Binder substitutions against a Pirellulaceae carboxypeptidase regulatory-like domain

The target is a carboxypeptidase regulatory-like domain-containing protein from Pirellulaceae, possibly represented here by a single domain. Its site combines strand residues with neighboring loops and short helical segments.

Target sequence: MSHNRILALSPMLLVLVTGCWSSGGPTTYPVKGLVQYEGKPVEDATVTLIPKQSDGRSASGTTNAEGTFEVTTYISPSLQAPGAMPGEYDIVVSKIEVRELDPDLNPQEAQAAFQKLGPPKNLLPKKYRSPNTSGLSVTIENGSPEPLALDLAD

Starting binder sequence: DDEDEKIEKLIEMLAYLQAMQLVLKLMKKRLKKEMKGMSDEEAREDIKEMIKDLDKMEKEIKMLISMVHDALSEVAAEAKENQ

This is the structural model for those sequences.
Amino acid sequence: MSHNRILALSPMLLVLVTGCWSSGGPTTYPVKGLVQYEGKPVEDATVTLIPKQSDGRSASGTTNAEGTFEVTTYISPSLQAPGAMPGEYDIVVSKIEVRELDPDLNPQEAQAAFQKLGPPKNLLPKKYRSPNTSGLSVTIENGSPEPLALDLAD
Amino acid sequence: DDEDEKIEKLIEMLAYLQAMQLVLKLMKKRLKKEMKGMSDEEAREDIKEMIKDLDKMEKEIKMLISMVHDALSEVAAEAKENQ
Repeated sequence: MSHNRILALSPMLLVLVTGCWSSGGPTTYPVKGLVQYEGKPVEDATVTLIPKQSDGRSASGTTNAEGTFEVTTYISPSLQAPGAMPGEYDIVVSKIEVRELDPDLNPQEAQAAFQKLGPPKNLLPKKYRSPNTSGLSVTIENGSPEPLALDLAD
Repeated sequence: DDEDEKIEKLIEMLAYLQAMQLVLKLMKKRLKKEMKGMSDEEAREDIKEMIKDLDKMEKEIKMLISMVHDALSEVAAEAKENQ
């Protein structure tokens, strides 16, 4: 009797636990947040976590149309871990203009056209591109932090 | 500060690489949609070759992103050592 009640609940719980433990790679915790500039969500911005500790690893992600993001730790070209490792981080936020190209161009033609346009403009204040001036930080200890509220202003 | 300048340059490189990933993803999505509506087999093969080239570029960009993160982690470690 009691074994059947435990088994009925355990299949759902075991699947969730197995999924979490089988993700592989180093220990990381999901880091989520929202980027706003003057109260409006910022789409297609890059959020980068720069570790303050000497054995740390950087992480980054991009914002969607709602201005929300999740970060990824790039361990190697073939291994990415969702989230960020425990540690202290400075946060930088950058956004550059995206210049759409003719969809009929092949990759070589697209690369040449992109280079001809020159460097794209930065769309967020310069202070957010350096860890020393951004004023943004997060500490990750034994679990996911609360969602980050990155409220940018001039 | 030399470390601060290196970090800013690496952040700029990361932003460029991620913008390129977005452009390549959009280009590949448009090419696949265009190919789906085609009946001309020669035109379809041309588009398939373009998609293959985009896949190769995406792999190269992932490698560069990983290298930028390696460099960011190294510079951050170097700054800590110099405190």

All structures and binding effects are computational predictions, with no experimental measurement behind them.

The binder has two helices. The first crosses target strand residues Thr46, Thr48, Ile50 and Val92 and continues past Ile96 toward an acidic loop. The second lies along target Ser58, Ser60, Tyr74 and Pro77. Each design is compared with the baseline, the best sequence up to that point, which is initially the starting binder.

L22I+M50R comes out ahead in the prediction. Binder Ile22 rests against target Asp44 and Val98, which leucine only grazed. Binder Arg50 hydrogen-bonds to the backbone of target Pro103 and lies against Asp104, where methionine made little contact. A long, positive side chain plausibly suits this acidic loop, although either substitution could account for the gain. Both enter the baseline.

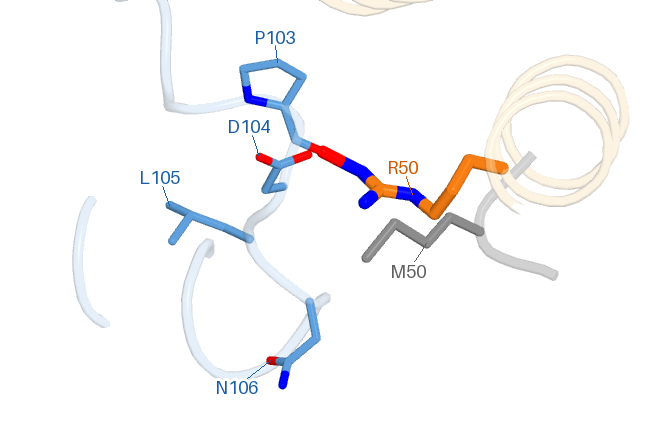
M50R beside target Pro103, Asp104, Leu105 and Asn106, with the old side chain gray, the new one orange and target residues blue. The close-ups each come from a single predicted structure, whose polar contacts are dashed; a bond that most other predictions lack is treated as absent in the text.

With Q18H+L26R, predicted affinity is higher. Binder Leu26 scarcely reached the target, whereas arginine forms salt bridges with target Glu43 and Asp44. Binder His18 preserves glutamine's hydrogen bond to target Thr46 and its contact with Thr62, but loses the bond to Ser60. The new charge pairing is the likelier explanation, though it is not tested alone. Both substitutions are carried forward.

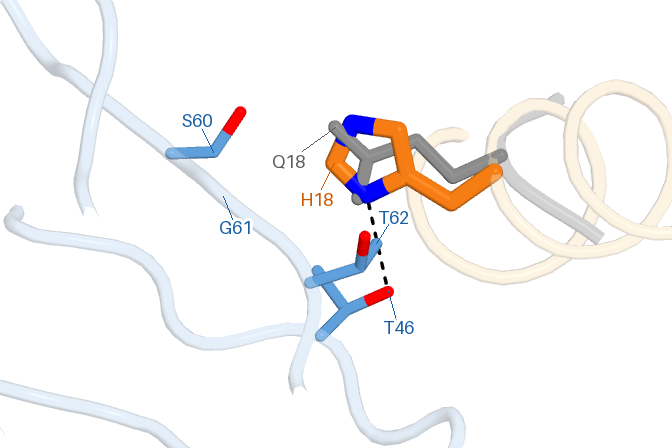
Q18H with target Thr46, Ser60, Gly61 and Thr62.

A19S+K52A leaves predicted binding essentially unchanged. Binder Ser19 touches target Ile96 as alanine did, and its hydroxyl gains no hydrogen bond across the interface. Binder position 52 stays clear of the target with either side chain. The baseline is retained.

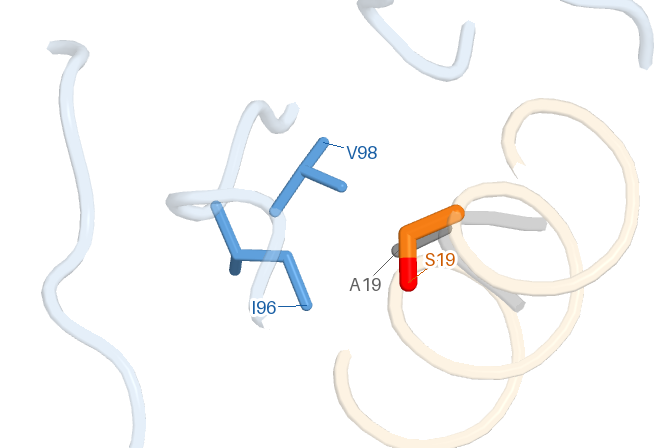
A19S near target Ile96 and Val98.

For D70S+A77G, the prediction is about level with the baseline, which stays in place. Binder Ser70 gives up aspartate's salt bridge to target Arg57. Binder Gly77 loses most of alanine's contact with target Ser54, which binder Glu81 now meets. The Arg57 salt bridge therefore seems dispensable, a reminder that charge pairs differ in value.

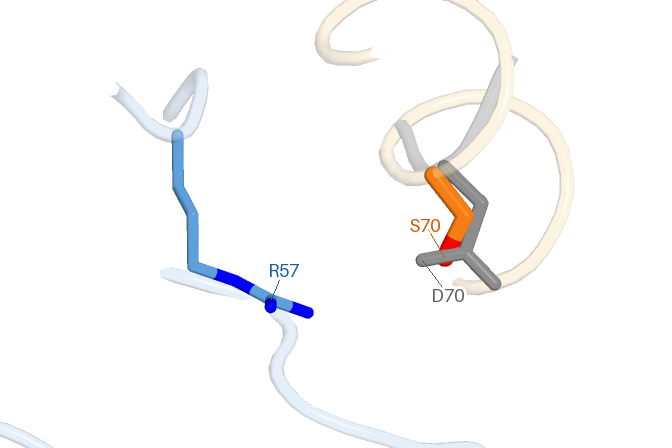
D70S beside target Arg57.

A15G+K80N has little effect on predicted affinity and is not adopted. Binder position 15 only brushes target Thr46 and Ile96, whether alanine or glycine. Binder Asn80 keeps lysine's contact with target Lys52 and adds a hydrogen bond to its backbone. That bond may be worth little, or may be offset by glycine's low helix propensity.

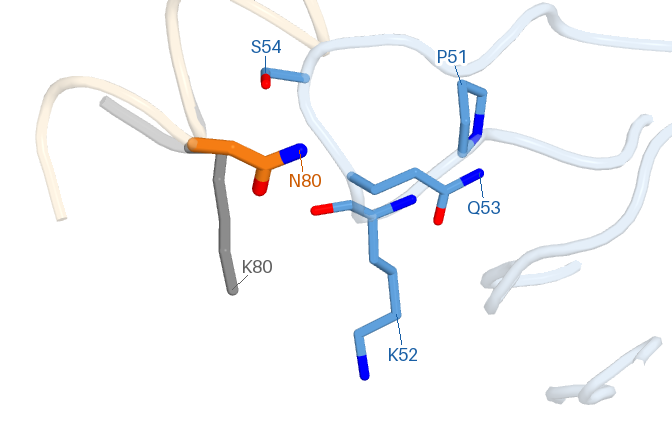
K80N with target Pro51, Lys52, Gln53 and Ser54.

V23W+R26N is expected to reduce affinity sharply. Binder Asn26, short and neutral, loses the salt bridges to target Glu43 and Asp44. Binder Trp23 reaches target Ala110, whereas valine skimmed the loop from Val98 to Leu101. Losing the charge pairing is a plausible cause, but the bulky indole may also contribute. The baseline stands.

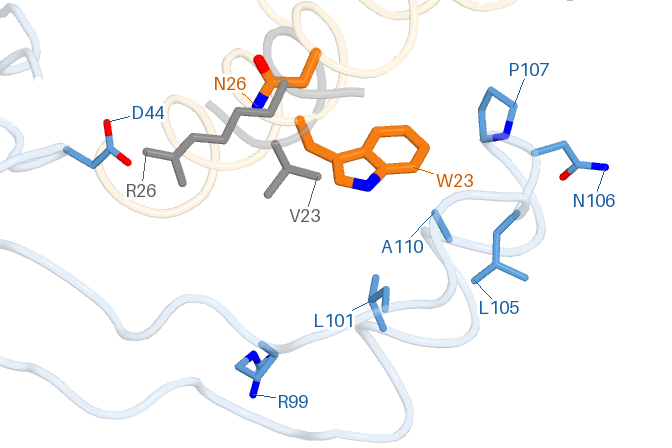
V23W+R26N with target Asp44, Arg99, Leu101, Pro107 and Ala110 among the residues drawn.

Y16Q+R26T+R50E+L72R falls far behind in the prediction and is discarded. Binder Thr26 and Glu50 both lose contact with the target, and the latter swaps a salt bridge to target Asp104 for a potentially repulsive charge. Binder Gln16 still meets target Ile96. Binder Arg72 trades leucine's contact with target Ser58 for Ile50, Pro51 and a hydrogen bond to the Gly56 backbone. The binder also shifts on the target, so the loss cannot be assigned to one position.

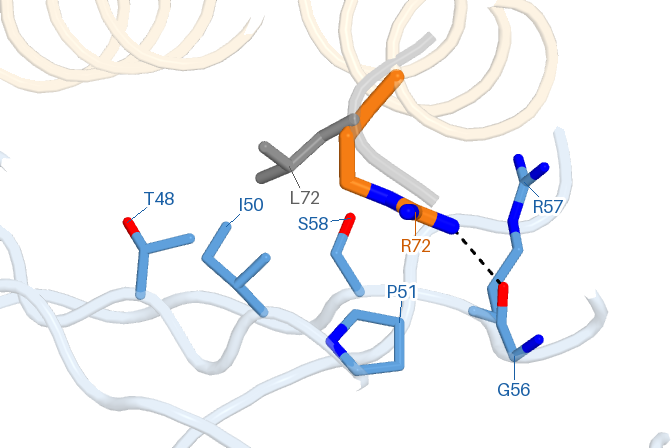
L72R among target Thr48, Ile50, Pro51, Gly56, Arg57 and Ser58.

With I22V+R26Y+K62F+D70E, predicted binding is much weaker. Binder Tyr26 hydrogen-bonds to target Asp44 and touches Val98, but cannot reproduce arginine's salt bridges. Binder Glu70 loses the link to target Arg57. Binder Val22 adds contact with target Val98, and binder Phe62 sits closer than lysine to target Tyr74 and Gln80. The extra packing apparently fails to make up for the lost polar interactions, and the baseline is kept.

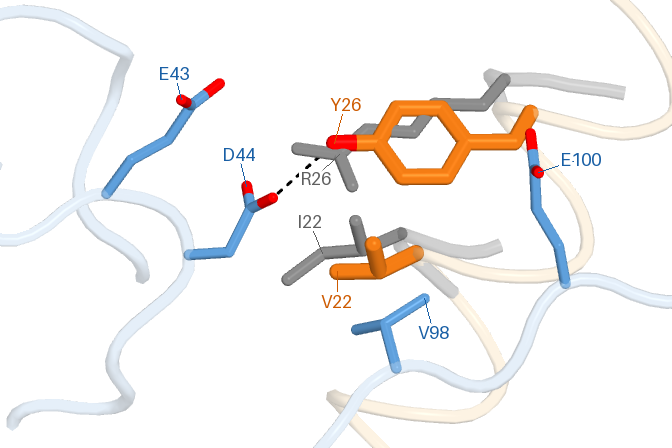
R26Y+I22V with target Glu43, Asp44, Val98 and Glu100.

I22L+V23Y gives a lower predicted affinity and is set aside. The restored binder Leu22 meets target Asp44 as isoleucine does, while binder Tyr23 loses even valine's light contact with the target loop. Binder Ser66 also separates from target Tyr74. These modest differences do not clearly explain the decline.

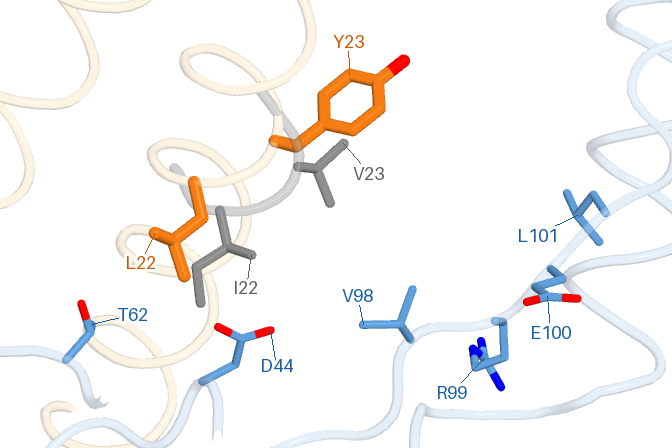
I22L+V23Y with target Asp44, Thr62 and the stretch from Val98 to Leu101.

A15V+I22H+H69Y+D70Q comes out well behind in the prediction, leaving the baseline unchanged. Binder His69 hydrogen-bonded to target Ser58 and Ser60. Tyrosine keeps a bond to Ser60 but loses those to Ser58, along with the Ala59 contact, suggesting that the larger ring fits poorly. Other changes could share the blame: binder His22 leaves target Asp44, and binder Gln70 cannot form the salt bridge to target Arg57. Binder Val15 remains marginal to the interface.

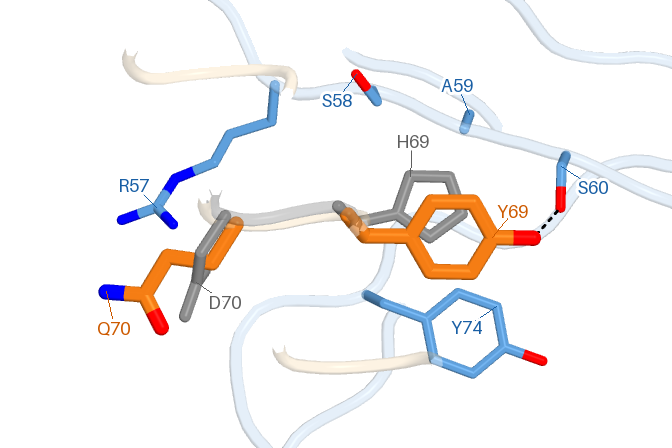
H69Y+D70Q with target Arg57, Ser58, Ala59, Ser60 and Tyr74.

For R26Y+I65Y+S66N+S73Y, predicted affinity is far lower. Binder Tyr65 adds a hydrogen bond to target Ser60, and binder Asn66 bonds to the backbone of target Pro77 instead of Ser76. However, binder Tyr26 exchanges its salt bridges for contact with target Glu100. Binder Tyr73 lies along target Asp55, Gly56 and Arg57, without serine's hydrogen bonds to Ser58. These losses probably outweigh the additions, and nothing is carried forward.

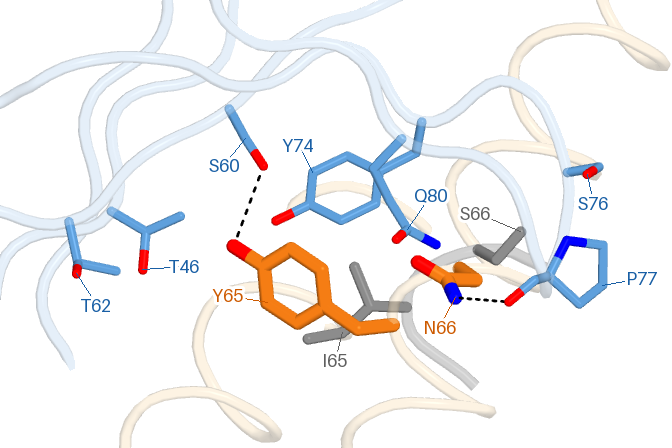
S66N+I65Y with target Ser60, Tyr74, Ser76, Pro77 and Gln80 among the residues drawn.

H69F+A77L makes predicted binding markedly weaker and is dropped. Binder Phe69 still lies against target Ser58, Ser60 and Tyr74, but lacks histidine's ring nitrogens, and the hydrogen bonds to the serines disappear. Binder Leu77 makes less contact with target Ser54 than alanine did. Binder Arg26 also loses target Glu43. The result suggests that an aromatic ring alone is insufficient at binder position 69.

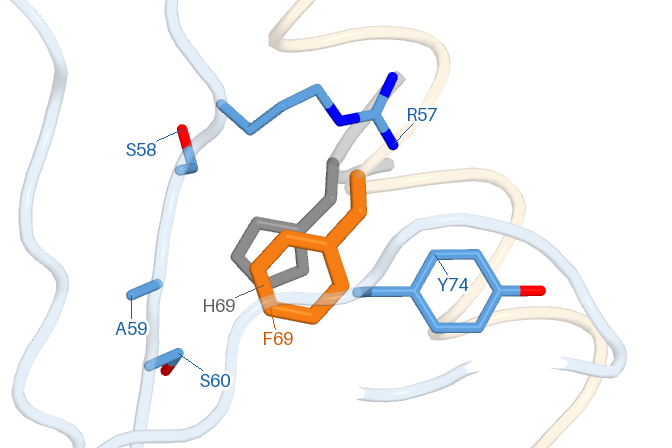
H69F with target Arg57, Ser58, Ala59, Ser60 and Tyr74.

A19N+D53W+K62L+M63L is expected to enhance affinity. Binder Asn19 keeps alanine's contact with target Ile96, adds Val98, and hydrogen-bonds to the backbone of Ile96 and Glu97. Its amide apparently reaches groups that serine did not. Binder Trp53 settles against target Pro107, a favorable type of ring pairing, where the baseline's aspartate had no lasting contact. Binder Leu62 engages target Tyr74 more fully than lysine, and binder Leu63 maintains contact with target Pro77. Their individual contributions are unresolved, and all four join the baseline.

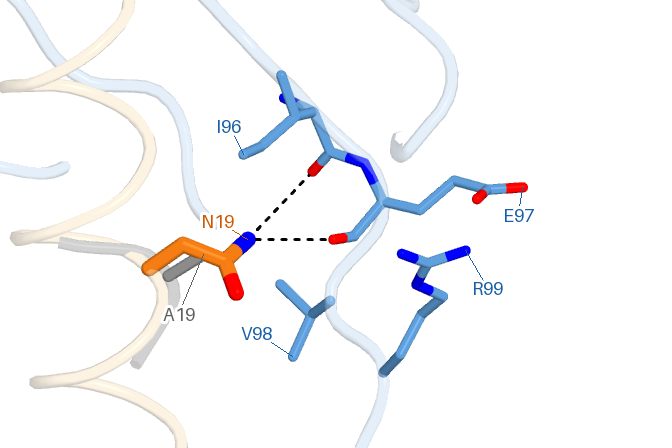
A19N with target Ile96, Glu97, Val98 and Arg99.

L31M+H69F is far behind this new baseline in the prediction and is not kept. Binder Met31 loosens leucine's contact with target Pro103, and binder Phe69 again forfeits the hydrogen bonds to target Ser58 and Ser60. A second large loss with a different accompanying substitution strengthens the inference that this position needs histidine's polar ring.

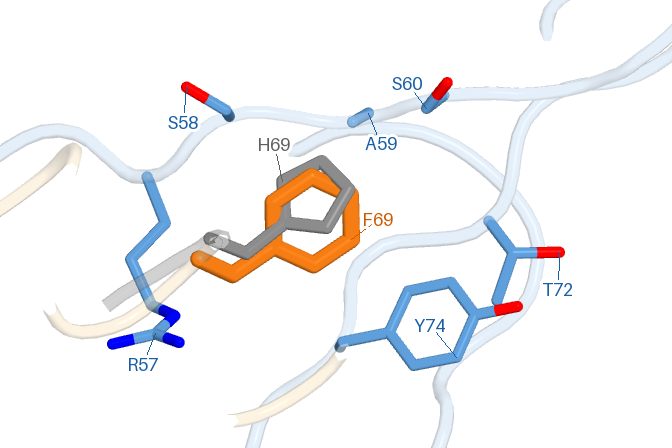
H69F with target Arg57, Ser58, Ala59, Ser60, Thr72 and Tyr74.

I22Y+M67L lowers predicted affinity, so the baseline holds. Binder Ile22 lay against target Asp44 and Thr62, while tyrosine makes no lasting contact. Nearby, binder Asn19 loses its hydrogen bonds to the target backbone. Because binder position 67 is off the interface with either residue, poor accommodation of the tyrosine is the more likely cause.

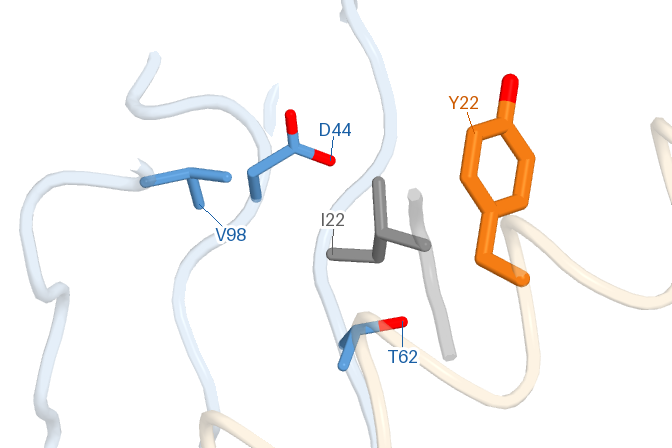
I22Y near target Asp44, Thr62 and Val98.

M20Q+E58L makes no appreciable difference to predicted binding. Neither binder position has a persistent target contact before or after substitution, which probably explains why their polarity can change so freely. The baseline is unchanged.

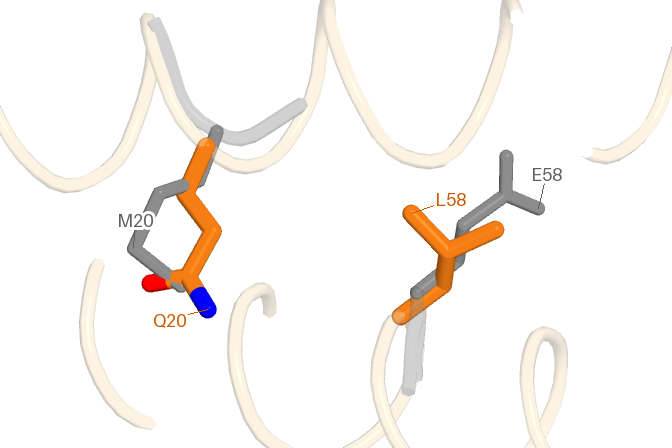
M20Q+E58L, with no target residue close enough to be drawn.

With A15T+H18F+M27P+A76P, predicted binding is weaker. Binder Thr15 gains a hydrogen bond to target Ser94, while binder Phe18 keeps histidine's packing but loses its bond to target Ser60. Binder Pro27 adds target Leu101 to the Pro103 contact, and binder Pro76 remains peripheral. Both prolines fall within helices, where they remove a backbone hydrogen-bond donor and may cause distortion. Binder Asn19 also loses its bond to target Ile96. The design is not adopted.

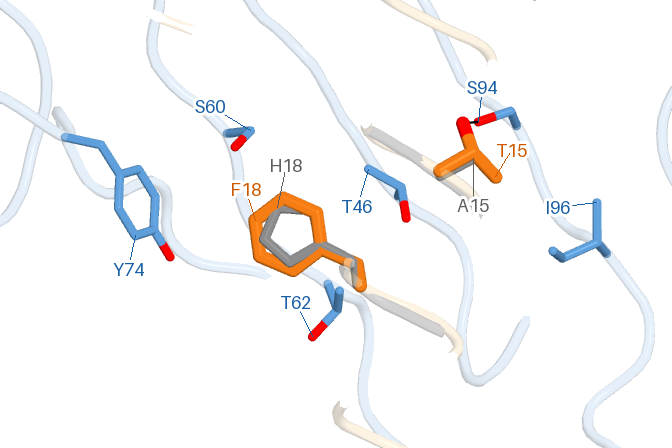
H18F+A15T with target Thr46, Ser60, Thr62, Tyr74, Ser94 and Ile96.

M20Q+K80A matches the baseline closely in the prediction and does not replace it. Binder Gln20 stays away from the target, as methionine did. Binder Ala80 meets target Gln53 and Ser54, where lysine only brushed Lys52. As with asparagine earlier, new contacts at this end of the helix bring no evident benefit.

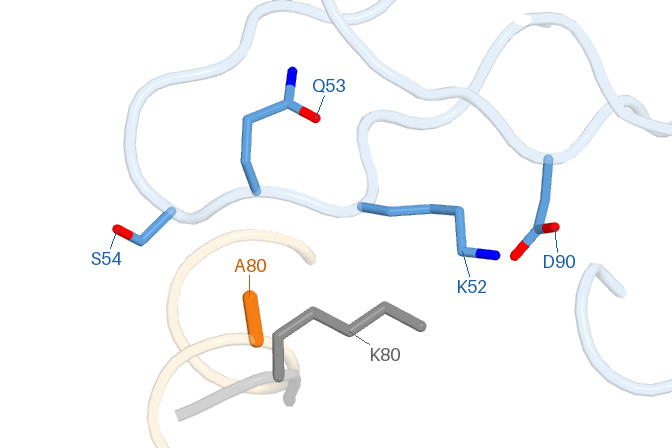
K80A with target Lys52, Gln53, Ser54 and Asp90.

The best design overall is the last baseline, carrying Q18H+A19N+L22I+L26R+M50R+D53W+K62L+M63L. It comes out far ahead of the starting binder in the prediction, and its interface is modelled with confidence.

Final binder sequence: DDEDEKIEKLIEMLAYLHNMQIVLKRMKKRLKKEMKGMSDEEAREDIKERIKWLDKMEKEILLLISMVHDALSEVAAEAKENQ

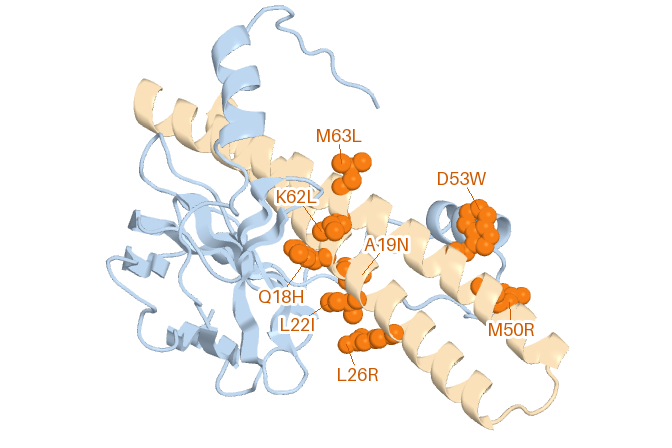
The final complex, with the target pale blue, the binder pale orange and side chains that differ from the start shown as orange spheres.

The predictions favor a binder with two polar anchors: arginine at position 26, facing target Glu43 and Asp44, and histidine at position 69, hydrogen-bonded to target Ser58 and Ser60. Every design replacing either falls far behind in the prediction, although always with other substitutions present. Supporting polar contacts come from binder Arg50 at target Asp104, binder Asn19 at the target Ile96 and Glu97 backbone, binder His18 at target Ser60, and binder Ser73 at target Ser58.

Around these, the predictions favor nonpolar packing: binder Ile22 against target Asp44 and Thr62, binder Trp53 against target Pro107, and leucines at binder positions 62 and 63 against target Tyr74 and Pro77. Binder Ile11, never varied, covers target Ile50 and Val92. Binder positions 20, 52, 58 and 80 appear tolerant. The changes to avoid, judging from combined substitutions, are neutral residues at binder position 26, phenylalanine or tyrosine at 69, aromatic rings at 22 and 23, negative charge at 50, and prolines within the helices.